# Shaping a minibinder for a DUF7226 domain

The surface this binder covers is a patch of short helices and neighbouring loops on a DUF7226 domain-containing protein from a Myxococcales bacterium. All structures and changes in binding described here come from computation, not experiment.

Target sequence: MQTLDVPQANDLDTVRAVVHAAWRGAGNLDAIADFTGFSRRHTHYRAHAARILGLLRVEEDEVFLTPLGERLVGTDPHTDKERMVLGQAVEQSPVMQVLAPDLLGREPPSIDDLAERLFQECKLSTTTARRRANGLLAWRRRVLGHALKGWPEPAPAEPAKPKTKGEQLSLF

Starting binder, 71 residues: SSEKEEEIMEQFMKEVLQALADIFIPPGQPVDPNKPVDLSKLNFEEAEEEDYIDLKEDLAWLVEKYKKKLQ

Each variant is made from the running best and compared with it. Every swap is in the binder.

## Variant 1

Problem: Loop residue Ile25 has no steady contact, while Glu46 hydrogen-bonds to target Ser39, Arg40 and Arg41. What follows from Ile25 to Arg with Glu46 to Gln?

Solution: Predicted binding is reduced. Arg25 hydrogen-bonds to target Gln8 but sits near the like-charged Arg132. Gln46 keeps similar contacts without the negative charge. Either swap could be responsible.

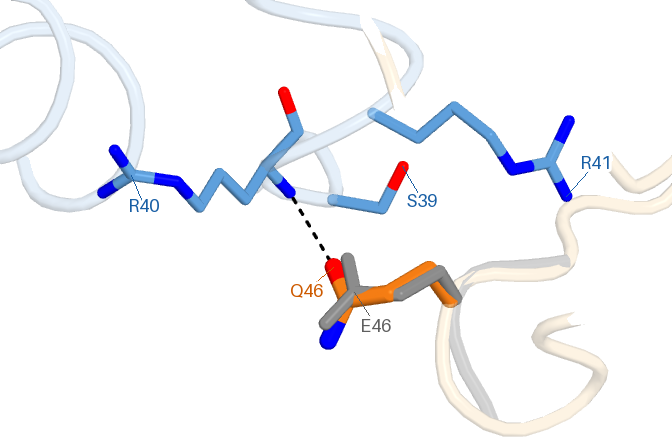
Glu46 to Gln beside target Ser39, Arg40 and Arg41, with the old side chain gray, the new orange and the target blue. Only one of the repeated predictions is pictured each time, with dashes for its possible hydrogen bonds; the text counts only contacts that most of the models share.

## Variant 2

Problem: Asp58, in the second helix, lies against target Thr127 and forms a salt bridge with Arg131. What does Asp58 to Glu do?

Solution: The variant ranks far worse, with no reliable binding arrangement. The charge is the same, so the extra length probably misplaces the carboxylate.

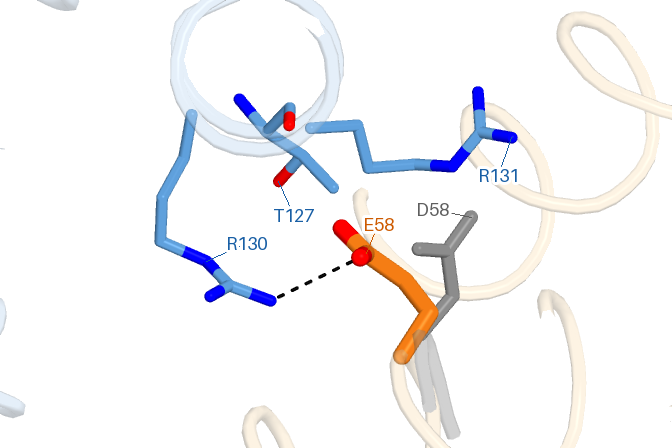
Asp58 to Glu, with target Thr127, Arg130 and Arg131.

## Variant 3

Problem: Glu50, in the same helix, rests against target His42 and pairs with Arg46. How does Glu50 to Ile fare?

Solution: It is a poorer predicted binder. Isoleucine only grazes those residues, and the lost salt bridge is the likely cost.

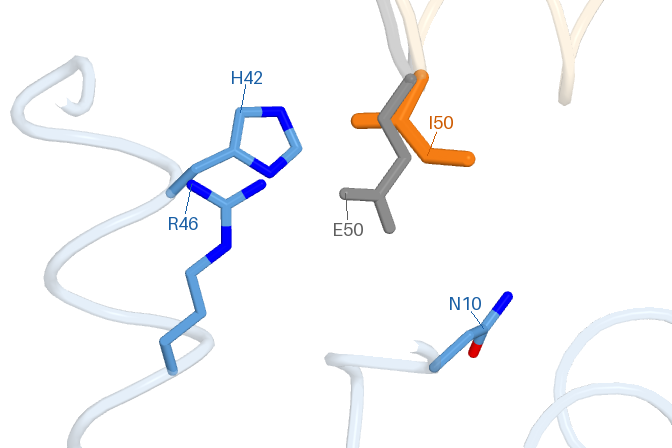
Glu50 to Ile, with target Asn10, His42 and Arg46.

## Variant 4

Problem: Ile23, in the first helix, leans on target Arg131. Loop residue Glu48 contacts target Ser39, His42 and Arg46. What about Ile23 to Trp with Glu48 to Asp?

Solution: Predicted binding is greatly reduced, and no dependable complex emerges. Tryptophan may crowd its site, or aspartate may fall short of its partners.

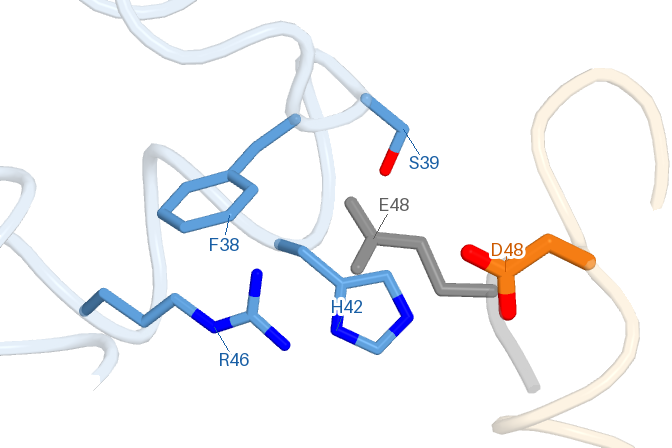
Glu48 to Asp, with target Phe38, Ser39, His42 and Arg46.

## Variant 5

Problem: Glu46, Glu48 and second-helix Asp51 together engage target Ser39 through His42, plus Arg46. What happens with Glu46 to Met, Glu48 to Lys and Asp51 to Ala?

Solution: This is expected to be a much weaker binder, of uncertain placement. Removing three acids and adding a lysine plausibly spoils the attraction to these arginines.

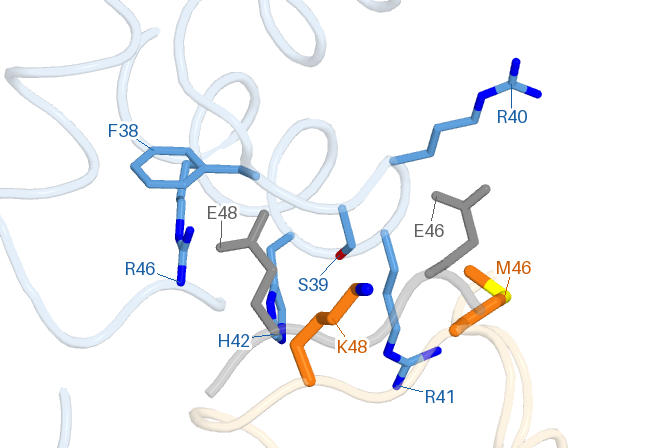
Glu48 to Lys and Glu46 to Met, with target Phe38, Ser39, Arg40, Arg41, His42 and Arg46.

## Variant 6

Problem: Gln11, in the first helix, has no lasting target contact. What comes of Gln11 to Glu?

Solution: Predicted binding is essentially unchanged, and the running best stays. Glu11 finds no partner either, which probably explains the indifference.

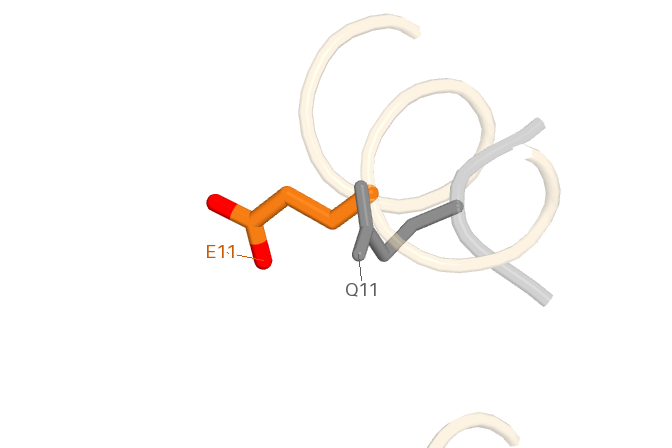
Gln11 to Glu, with no target residue near enough to draw.

## Variant 7

Problem: First-helix Met13 and loop residue Ile25 lack steady contacts, while the backbone of loop residue Asn43 hydrogen-bonds to target Arg41. How do Met13 to Gln, Ile25 to Arg and Asn43 to Asp fare together?

Solution: Predicted binding is improved, and all three carry forward. Asp43 adds a salt bridge with target Arg41. Arg25 hydrogen-bonds to target Gln8 and Tyr45, though still near Arg132, and Gln13 makes no steady contact. Binder Asp22 exchanges hydrogen bonds to target Ser125 and Thr128 for links to Gln8, Arg131 and Arg132. Asp43 is a plausible contributor, but no swap is isolated.

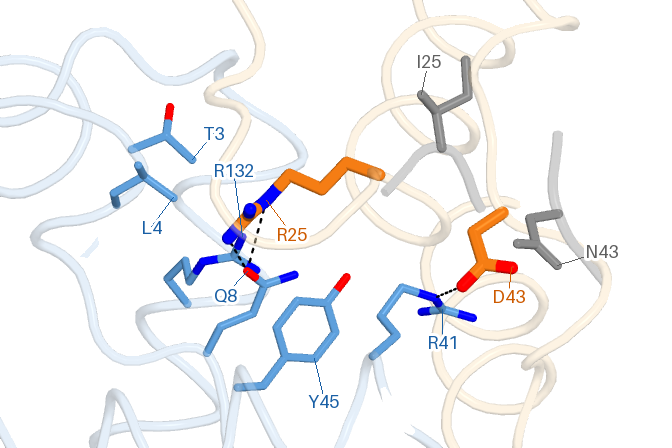
Ile25 to Arg and Asn43 to Asp, with target Thr3, Leu4, Gln8, Arg41, Tyr45 and Arg132.

## Variant 8

Problem: In the loop, Pro30 touches target Leu4, Asp32 pairs with target Lys123, and Glu46 contacts target Ser39 and Arg40. What do Pro30 to Leu, Asp32 to His and Glu46 to Phe bring?

Solution: The result is a far poorer predicted binder, with no trustworthy pose. Losing two acids or the proline's rigidity could each matter.

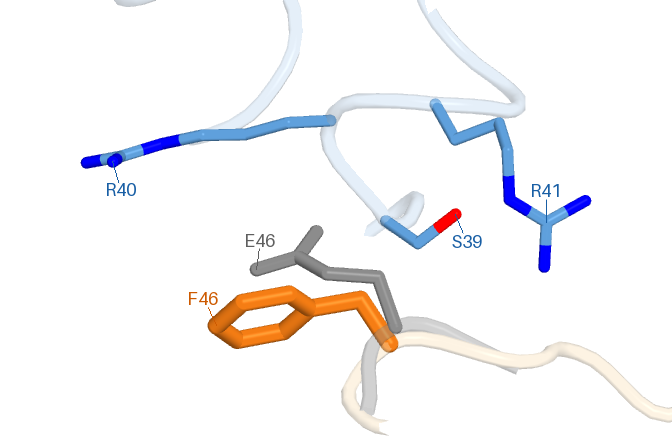
Glu46 to Phe, laid onto the earlier design's pose, with target Ser39, Arg40 and Arg41.

## Variant 9

Problem: Asp51 forms a salt bridge with target Arg41 and a hydrogen bond with His42. What is the effect of Asp51 to Glu?

Solution: The swap is predicted to be harmful. Glu51 keeps both bonds, but the binder shifts, and its Asp22, Asp43 and Glu46 each lose a contact. The longer side chain seems to fit at their expense.

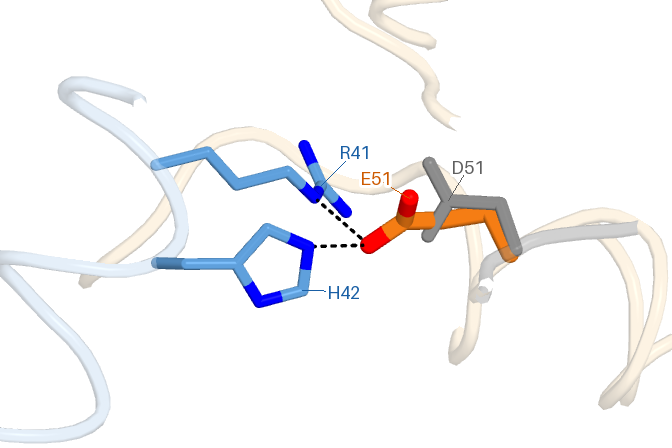
Asp51 to Glu, the old binder laid onto the new pose, with target Arg41 and His42.

## Variant 10

Problem: Gln11 has no steady partner, and loop residue Asn34 just brushes target Lys123. Where do Gln11 to Glu and Asn34 to Asp lead?

Solution: The pair ranks better and joins the running best. Asp34 forms a salt bridge with target Lys123. Glu11 still has no partner and made little difference in variant 6, so Asp34 is the likelier cause.

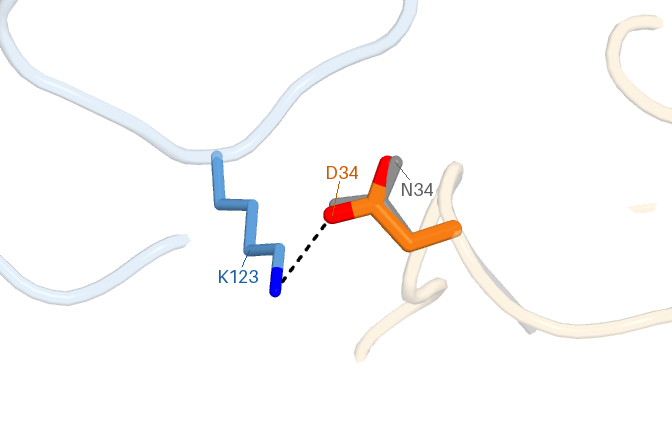
Asn34 to Asp, the old binder laid onto the new pose, with target Lys123.

## Variant 11

Problem: Gln18, in the first helix, sits against target Ser125. How does Gln18 to Leu compare?

Solution: It is expected to be a stronger binder and becomes the running best. Leu18 touches the same serine, so the contacts alone do not explain the gain. A nonpolar side chain may be easier to bury here.

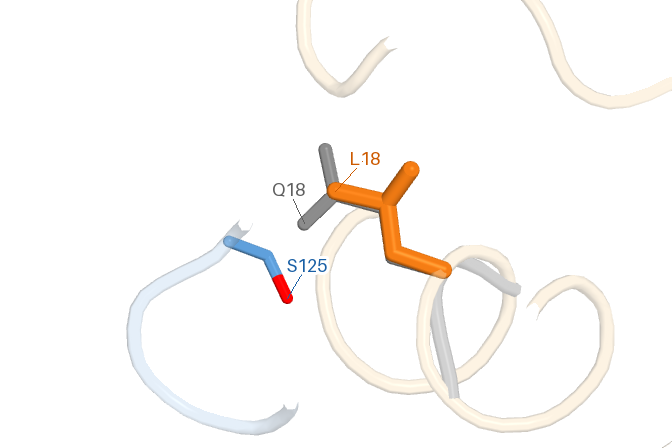
Gln18 to Leu, with target Ser125.

## Variant 12

Problem: Leu18 now occupies that spot against target Ser125. What does Leu18 to Glu do?

Solution: Predicted binding is sharply reduced. Glu18 holds no steady contact, the binder shifts, and its Asp22 and Arg25 lose hydrogen bonds to target Gln8. A carboxylate probably prefers water to this site.

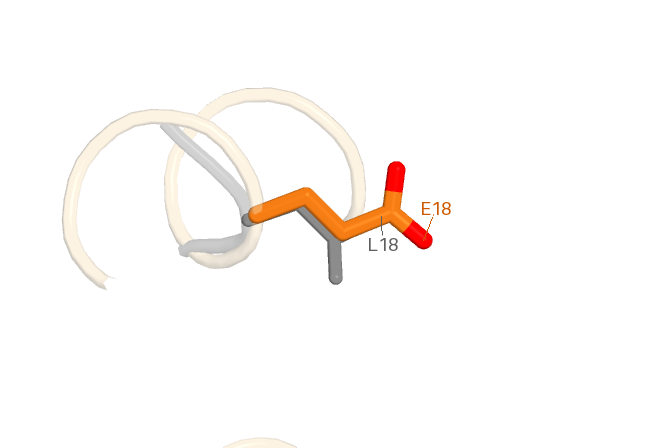
Leu18 to Glu, the old binder laid onto the new pose, with no target residue near enough to draw.

## Variant 13

Problem: Leu18 meets target Ser125, while Ile23 lies on target Arg131 and bonds through its backbone to Arg41. What about Leu18 to His with Ile23 to Asp?

Solution: The variant ranks far worse, and its position on the target is unresolved. Both swaps make nonpolar contacts polar, which may be the trouble even with an arginine nearby.

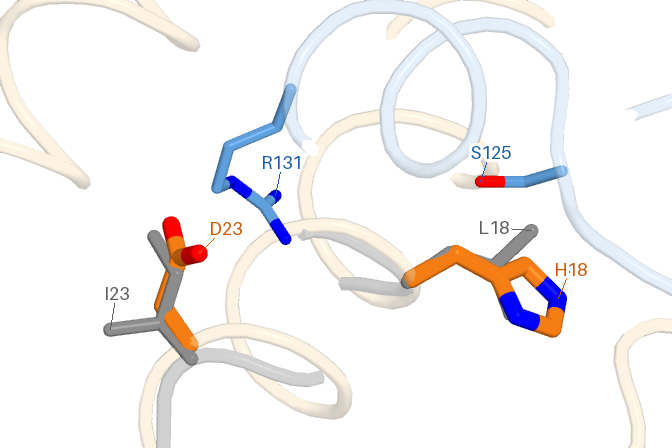
Ile23 to Asp and Leu18 to His, laid onto the earlier design's pose, with target Ser125 and Arg131.

## Variant 14

Problem: First-helix Asp22 contacts target Gln8, Thr128, Arg131 and Arg132. In the loop, Pro27 rests on target Arg41 and His44, and Gln29 skims target Leu4. What follows from Asp22 to Glu, Pro27 to Asp and Gln29 to Glu?

Solution: Together they are predicted to be very harmful. Glu22 keeps only target Thr128, losing both salt bridges. Asp27 hydrogen-bonds to target His44 but leaves Arg41, Glu29 has no steady partner, and other loop contacts vanish. The added charge apparently cannot compensate for the disturbed fit.

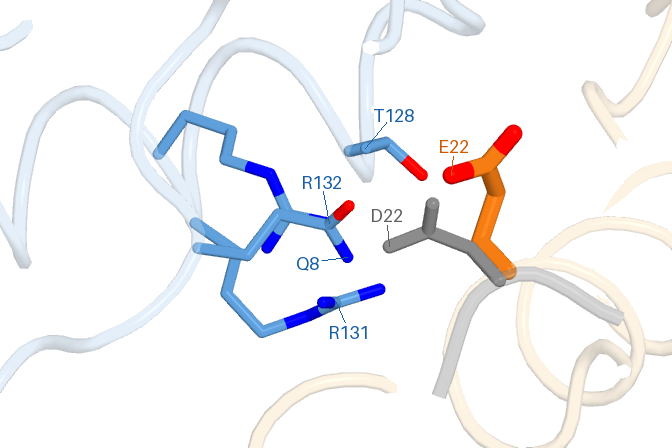
Asp22 to Glu, with target Gln8, Thr128, Arg131 and Arg132.

## Variant 15

Problem: Asp51 holds target Arg41 and His42, and second-helix Trp61 covers target Thr127 and Arg130. How do Asp51 to Gln and Trp61 to Gln fare?

Solution: A much weaker binder is expected, with no convincing complex. The missing charge, the missing aromatic surface or both may be responsible.

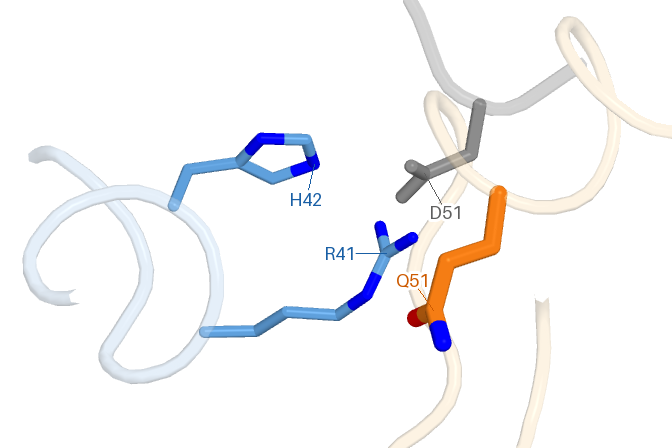
Asp51 to Gln, with target Arg41 and His42.

## Variant 16

Problem: First-helix Glu15 hydrogen-bonds to target Thr127, Glu46 contacts target Ser39 and Arg40, and Glu50 pairs with target Arg46. What comes of Glu15 to Lys, Glu46 to Lys and Glu50 to Asp?

Solution: Predicted binding is much reduced, and the binder cannot be placed reliably. The lysines may be repelled by target arginines, and Asp50 may lack reach.

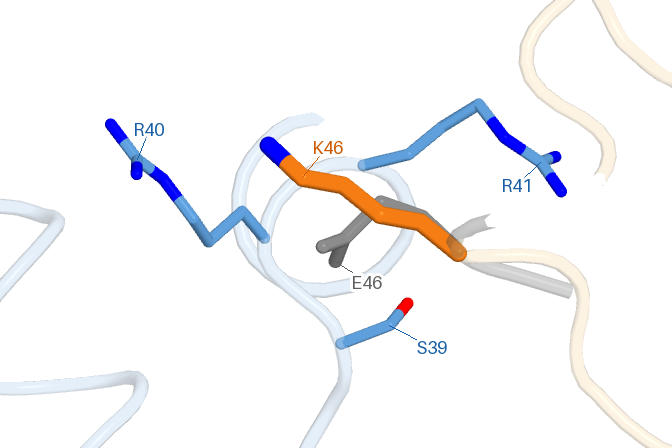
Glu46 to Lys, laid onto the earlier design's pose, with target Ser39, Arg40 and Arg41.

## What this target wants

The overall best is variant 11, which ranks far better than the start and has a confidently modelled interface. It carries Gln11 to Glu, Met13 to Gln, Gln18 to Leu, Ile25 to Arg, Asn34 to Asp and Asn43 to Asp.

Final sequence: SSEKEEEIMEEFQKEVLLALADIFRPPGQPVDPDKPVDLSKLDFEEAEEEDYIDLKEDLAWLVEKYKKKLQ

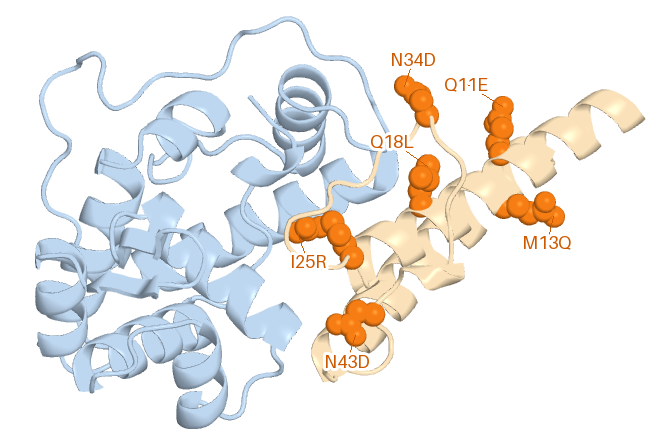
The final complex, target pale blue and binder pale orange, with side chains that differ from the start as orange spheres.

The predictions favor acids placed precisely against the target's positive charges. Binder Asp43 and Asp51 meet target Arg41, Glu48 and Glu50 meet Arg46, Asp22 and Asp58 meet Arg131, and Asp32 and Asp34 meet Lys123. Binder Glu46 lies along target Ser39 and Arg40.

They also favor nonpolar contacts among the charges: binder Leu18 on target Ser125, Ile23 on Arg131, Trp61 on Thr127 and Arg130, and the prolines at 27, 30 and 33. Of these, only position 18 is tested alone.

The predictions argue against lengthening the binder's Asp51 or Asp58, replacing Glu50 with isoleucine, or putting an acid at 18. Less certainly, because those swaps come in groups, they discourage removing or reversing the charges at binder positions 46 and 48.